# A nanobody against a DNA binding protein

Target, a DNA binding protein: MTNKKQQNKILLNIYAVLDRPANSFGTPIFLPNEAEAVRTFSRAVNAPNTILGLYPDDFVLCHLGTYDLLLGRFENLSLPKQILAARAVLNSVPVAPAPESEQGGETGEGVESND

Starting nanobody: QVQLQESGGGLVQAGGSLRLSCAASGRTFSDYDTGWFRKAPGKEREFVAAILRGGDKPYYADSVKGRFAFSRDNAKNTVYLQMNSLKPEDTAVYYCVASLNILTMGDPNSPENYWGQGTQVTVSS

Modelled complex:
């Protein structure tokens, strides 16, 4: 099949936070992978004085697609892929930096069970 | 760049009301997540209320929910914070913010946030 040599890509992934009540997305950010996106989102959710931590069921980290650094082109997913809600990374103390057990990653699926 | 000017602060007795205004120039509020934060002496700046781009649902800190109402008037490019049932604990400098990124909203050092100069609210007992 195709040789990856002929389709070299250097990609950033596009992430944004879905505001569920508004049914809209915030400003996208560009990161190398999902682990970085979850880390960034978790830090914002657990920082003091953030809306994300106060309304953790209203906000969902999503993957929107990729940006190709060689071609300057976006390739969006057909639908945004929901990764995890703020609830899944929120600890019981809004500011407390959860130890590593709350790093997110993916165990998260537990959209509902983390509570 | 967006420039923000707050007004409406002052001295009020406990139980009283004030309405803060924040007028934007240079850009429209509809291009930003918009909100109010406050800073009391000896404390860090804390979230009060916000409306995010793409929606009309106000979000509130628990300490002000039910007493404060945030609204936006796009025709005047102005947001408001109606503060009712004021308590001495509400004494602070109130800042309005226009933010490009909810992930850093509230960070006074983030270049994605544009802040007003603040307006003092003092609630006497």
């Amino acid at each position: 099949m195709t040789n990856k040599k002929q389709q070299n890509k250097i990609l950033l992934n596009i992430y944004a936070v879905l505001d569920r009540p508004a049914n809209s997305f915030g400003t996208p950010i560009f990161l190398p992978n999902e682990a970085e996106a979850v880390r960034t989102f978790s830090r914002a959710v657990n920082a003091p004085n953030t809306i994300l931590g106060l309304y953790p069921d209203d906000f969902v980290l999503c993957h929107l697609g990729t940006y190709d650094l060689l071609l300057g082109r976006f390739e969006n997913l057909s639908l945004p892929k929901q990764i995890l809600a703020a609830r899944a990374v929120l600890n019981s103390v809004p500011v407390a930096p959860a130890p590593e057990s709350e790093q997110g990653g993916e165990t998260g699926e537990g959209v509902e069970s983390n509570d | 760049q967006v420039q923000l000017q707050e007004s409406g602060g002052g001295l009020v007795q406990a139980g009283g009301s004030l309405r803060l205004s924040c007028a934007a120039s240079g850009r429209t509020f509809s291009d930003y997540d918009t909100g109010w934060f406050r800073k009391a002496p000896g404390k860090e700046r804390e979230f009060v209320a916000a409306i995010l781009r793409g929606g009309d649902k106000p979000y509130y800190a628990d300490s002000v929910k039910g007493r404060f109402a945030f609204s936006r008037d796009n025709a005047k490019n102005t947001v408001y914070l109606q503060m009712n049932s004021l308590k001495p604990e509400d004494t602070a400098v109130y800042y309005c913010v226009a933010s490009l990124n909810i992930l850093t909203m509230g960070d006074p050092n983030s270049p994605e946030n544009y802040w007003g100069q603040g307006t003092q609210v003092t609630v006497s007992s």

The site on the target combined a hydrophobic surface (V17, I29, F41, A44, I51, L52 and F59) with the acids D19 and D58, along with P21, T27 and Y55. The nanobody met it with CDR2, CDR3 and part of its framework. Residues are numbered sequentially along each chain, without an antibody numbering scheme.

All structures and effects on binding described here were computed, not measured, and rest on a prediction model's assessment of the interface. Each variant was built on the best design so far, the incumbent, and compared with it.

## CDR2 and its surroundings

The first variant was G54->M + M105->W. The binder's G54 had only grazed target A22 and S24, and its M105 had no stable contact. Computed binding was essentially unchanged, so the starting design remained the incumbent. M54 rested against target S24 and W105 against I51, while binder K57 gained a contact with Y55 and binder Y59 a hydrogen bond to D58. Extra contacts evidently did not guarantee a better prediction.

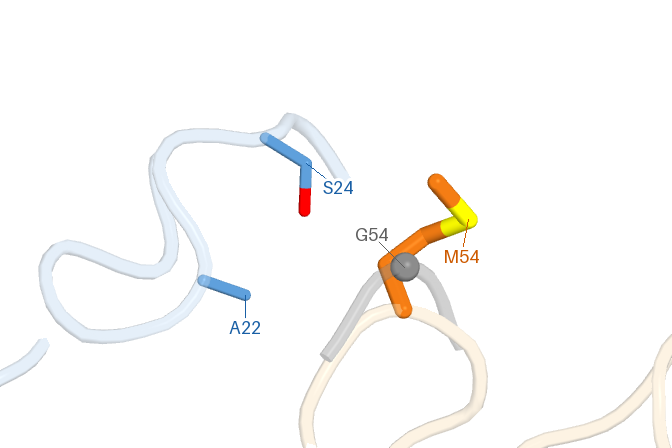
G54->M beside target A22 and S24, with the old side chain gray, the new one orange and target residues blue. Here and below, any dashes link polar atoms that lie close in one sampled model; the text follows the consensus of the predictions, so the two can differ.

Y59->P replaced a binder tyrosine that hydrogen-bonded to target D19 and lay against I51, Y55 and F59. The variant scored far below the incumbent and was dropped. The model could not place it reliably. Proline can neither reach as far nor donate a hydrogen bond, and it may also have distorted the binder's backbone.

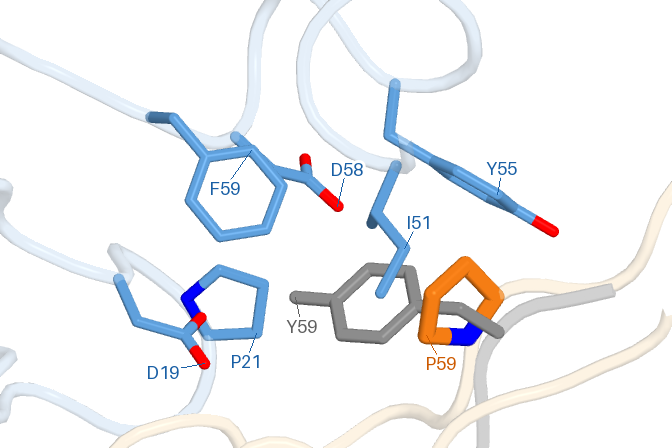
Y59->P laid onto the earlier pose, among target D19, I51, Y55, D58 and F59.

F29->L + Y59->R changed the same tyrosine, together with a CDR1 residue that had no lasting contact with the target. This pair was predicted to boost binding and became the incumbent. R59 formed salt bridges with target D19 and D58 while keeping the contacts with I51, Y55 and F59. Binder L29 still made no stable contact, and K57 lost its contact with target P21. Arginine was the likelier contributor, since its long stem suits a hydrophobic surface and its charged tip suits the acids, but the edits were not tested separately.

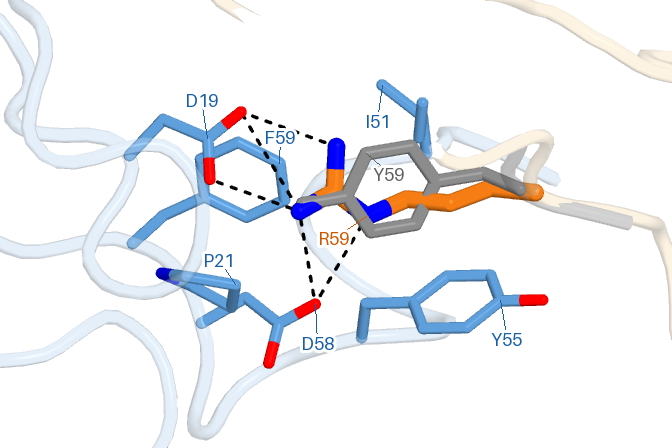
Y59->R with target D19, I51, Y55, D58 and F59.

In K57->I + L100->E, the binder gave up a lysine that by then had no steady partner and a leucine whose backbone hydrogen-bonded to target T27. Computed binding went up, and both edits were carried forward. I57 settled against target P21 and A22, and E100 kept the backbone bond. A compact hydrophobic side chain plausibly suited that small nonpolar patch, although the glutamate may have shared in the gain.

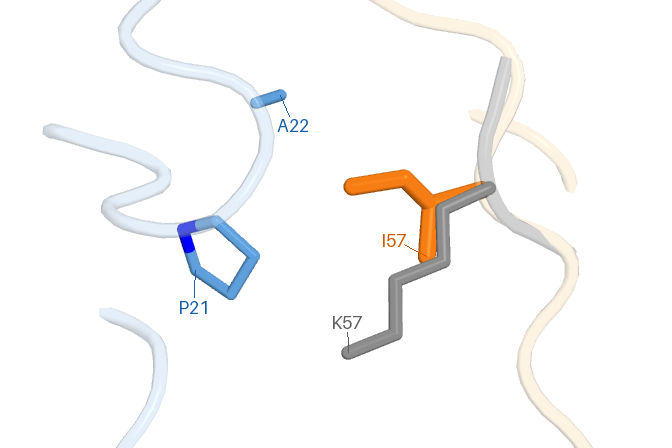
K57->I beside target P21 and A22, with the old binder laid onto the new pose.

G54->A added a methyl group where the binder's glycine skimmed target A22 and S24. The variant scored level with the incumbent and was not kept. A54 only brushed S24. Together with the earlier methionine, this suggested a peripheral position with little to offer.

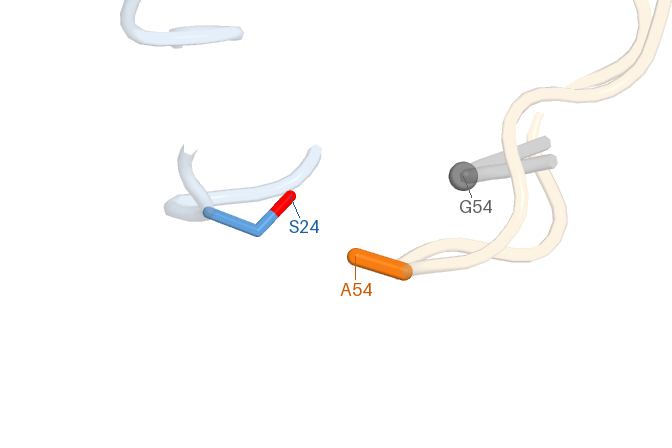
G54->A beside target S24.

## CDR3 and the hydrophobic surface

L103->P + G106->D altered a binder leucine nestled among target V17, I29, F41 and A44, and a glycine in glancing contact with N49. The variant was predicted to bind far worse and was discarded. No dependable pose emerged. Proline probably failed to fill the leucine's space, but either edit could have disturbed the shape of the loop.

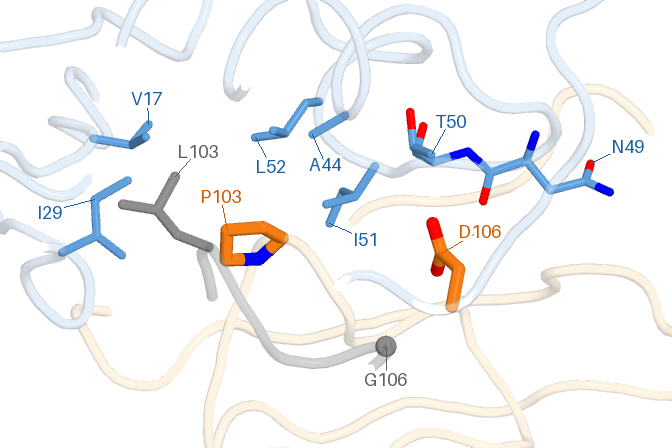
L103->P + G106->D near target V17, I29, A44 and N49.

E100->L + I102->W restored the binder's original residue at 100, where the backbone bonded to target T27, and enlarged an isoleucine that touched I51, L52 and F59. The pair was expected to hurt binding, so the incumbent stood. The backbone bond persisted and W102 additionally reached target V17, but binder L103 lost its contact with A44. The bulky ring may have nudged its neighbor aside, though losing the glutamate could also have mattered.

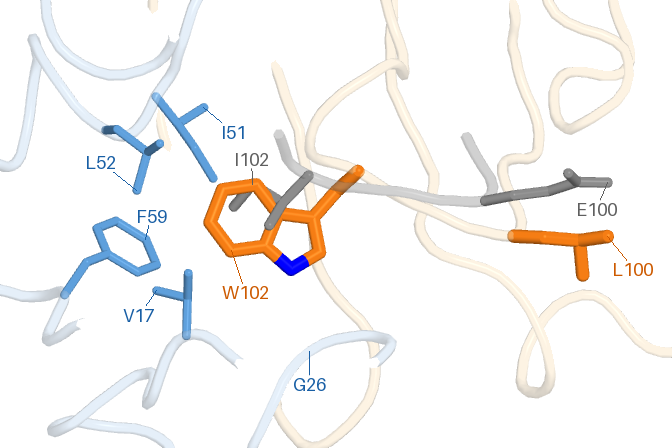
E100->L + I102->W with target V17, G26, I51, L52 and F59.

G54->R + L103->P joined an edit at the binder's lightly touching glycine with another removal of the leucine from target V17, I29, F41 and A44. Computed binding fell sharply, and neither edit was kept. Again the model found no convincing arrangement. Proline at 103 was common to both such variants and was therefore the main suspect, although it was never tried alone.

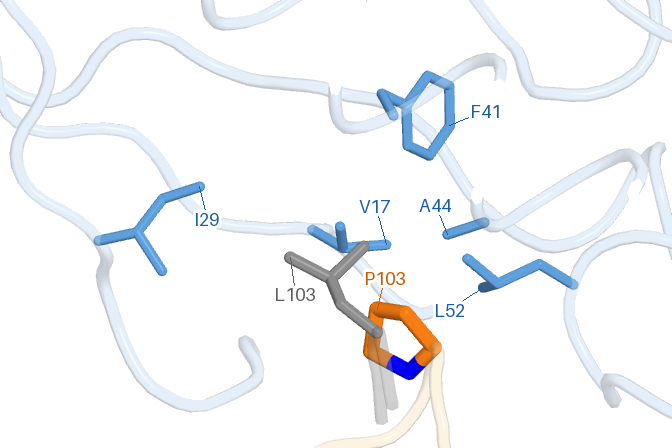
L103->P among target V17, I29, F41, A44 and L52.

R59->I + I102->Y exchanged the binder arginine that bridged target D19 and D58, and the isoleucine lying against I51, L52 and F59. This variant scored far below the incumbent and was set aside. Its position on the target was uncertain. Isoleucine could not form the salt bridges, and tyrosine may have crowded the hydrophobic surface, but their effects could not be separated.

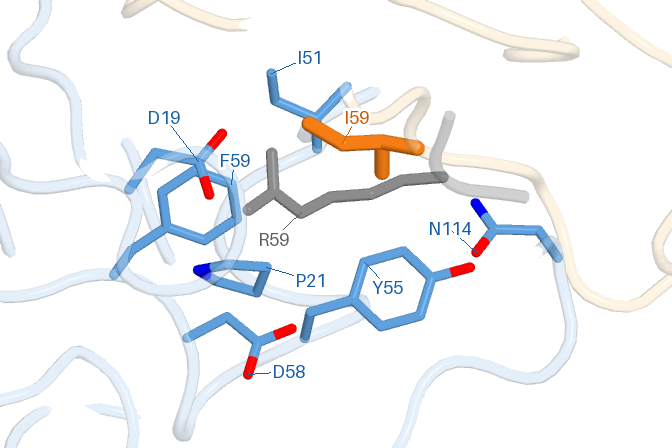
R59->I with target D19, I51, Y55, D58 and F59.

N101->Q lengthened a binder side chain that had made only slight contact with target T27 and I29. The edit was predicted to boost binding, and the variant became the incumbent. Q101 hydrogen-bonded to the backbone of T27. The extra methylene probably brought the amide within reach of a partner that asparagine had fallen short of.

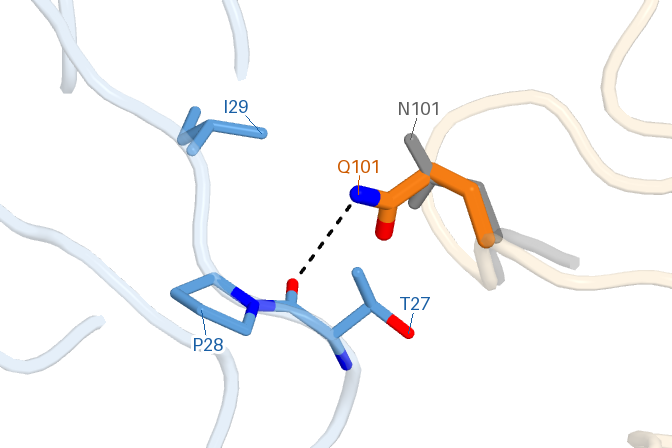
N101->Q beside target T27, P28 and I29.

## Around target I51, P21 and the acids

A50->I enlarged a binder alanine that just reached target I51. Computed binding went down, and alanine was retained. I50 did press against I51, but the binder's framework residue F47 lost its own contact there. The larger side chain seemed to disturb existing packing, making this a poor trade.

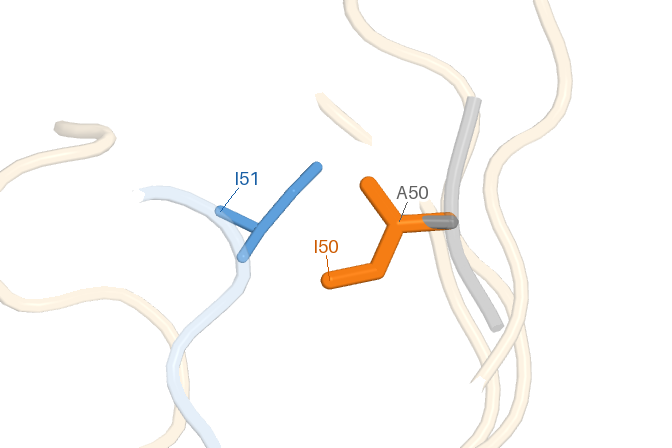
A50->I beside target I51.

R59->D reversed the charge of the binder residue that paired with target D19 and D58 and lay along I51, Y55 and F59. The edit was predicted to diminish binding greatly and was rejected. D59 sat close to the like-charged D19, and the pose shifted. Binder L52 left target I51 and F59 for D19, and I57 lost P21, while binder F47 and D62 picked up contacts with Y55. Repulsion and the loss of the salt bridges were the likely causes.

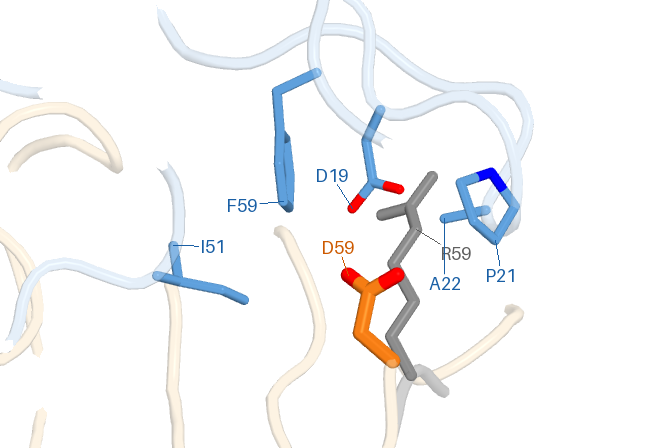
R59->D near target D19, I51 and F59, with the old binder laid onto the new pose.

I57->L + S110->N changed the binder isoleucine resting on target P21 and A22, along with a serine that had no regular contact. The variant was predicted to bind worse, leaving the incumbent in place. L57 touched P21 but no longer A22, N110 found no partner, and binder R59 added packing against D58. Isoleucine's branching may have fitted the patch better, though an indirect effect of N110 remained possible.

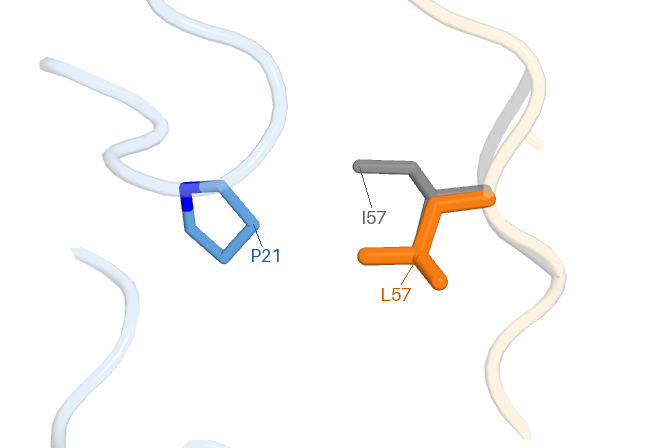
I57->L beside target P21, with the old binder laid onto the new pose.

I57->M + R59->M put methionines at the binder positions facing target P21 and A22 and bridging D19 and D58. The result scored far below the incumbent and was not pursued. No reliable complex was predicted. Methionine resembles the stem of arginine but lacks its polar tip, which probably mattered, although the edit at 57 may have added to the loss.

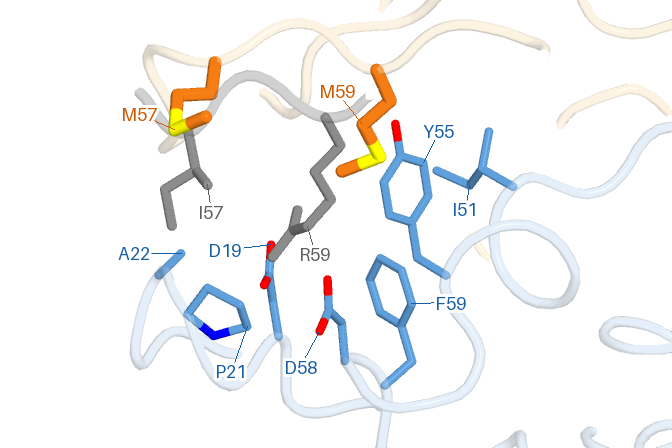
I57->M + R59->M with target D19, P21, A22 and D58.

R59->L + L103->T removed both the binder's link to target D19 and D58 and its leucine among V17, I29, F41 and A44. The pair was expected to hurt binding severely, and the incumbent stayed. The model did not settle on a pose. Leucine offered the acids no partner, and the smaller, more polar threonine probably suited the hydrophobic surface poorly; either could have explained the result.

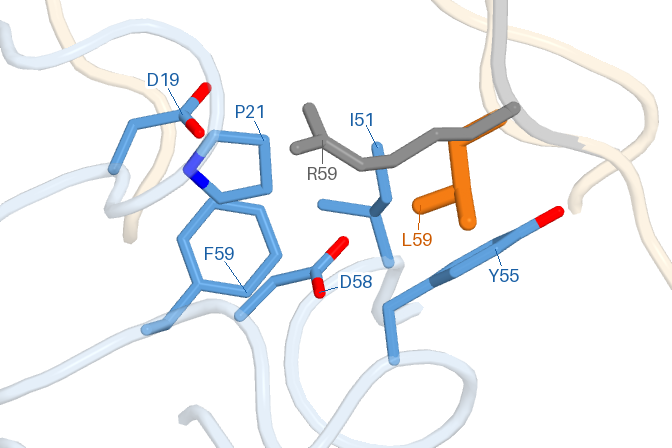
R59->L laid onto the earlier pose, among target D19, I51, Y55, D58 and F59.

A50->R + R59->I placed an arginine at the binder position that grazed target I51 and removed the one paired with D19 and D58. Computed binding dropped steeply, and the variant was discarded. R50 took over the salt bridges and touched target F59, but in a shifted pose, with binder I59 against P21 and A22. Despite some new contacts elsewhere, binder L52 lost target I51 and F59, and F47 lost L54. Reaching the acids from another position apparently came at the expense of the surrounding packing.

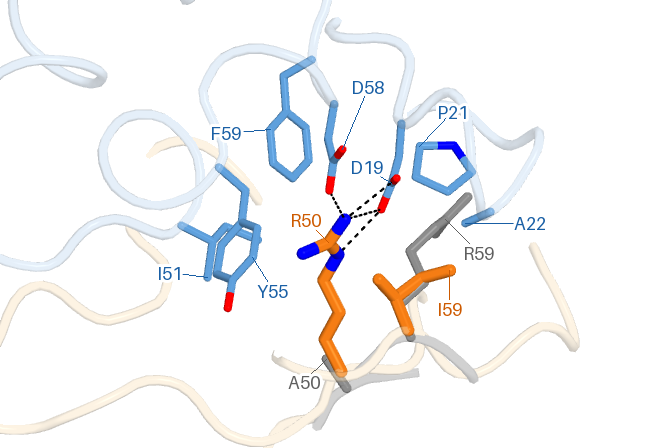
A50->R + R59->I near target D19, P21, A22 and D58, with the old binder laid onto the new pose.

## The interface as a whole

The best design carried F29->L + K57->I + Y59->R + L100->E + N101->Q. It was predicted to bind far better than the starting nanobody, and its interface was modelled with confidence.

Final nanobody: QVQLQESGGGLVQAGGSLRLSCAASGRTLSDYDTGWFRKAPGKEREFVAAILRGGDIPRYADSVKGRFAFSRDNAKNTVYLQMNSLKPEDTAVYYCVASEQILTMGDPNSPENYWGQGTQVTVSS

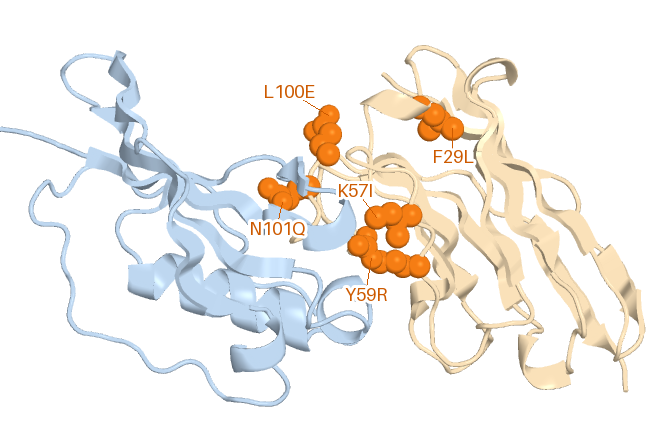
The final complex, with the target pale blue, the binder pale orange and side chains that differ from the start as orange spheres.

The predictions favored arginine at binder position 59, pairing with target D19 and D58 while lying across I51, Y55 and F59. Tyrosine was workable there, whereas every variant with an acidic or purely nonpolar residue fared far worse. They also favored aliphatic side chains on the hydrophobic surface: binder I57 against target P21 and A22, I102 against V17, I51 and L52, and L103 among V17, I29, F41 and A44. These preferences came from paired edits and were less certain.

Target T27 was best served by hydrogen bonds, from binder R53, the backbone at 100 and a glutamine at 101. Binder F47, L52 and Y60 supported the interface but were never varied. The predictions argued against proline at 59 or 103, aromatic bulk at 102 and enlargement of A50, and they showed no benefit from building out position 54.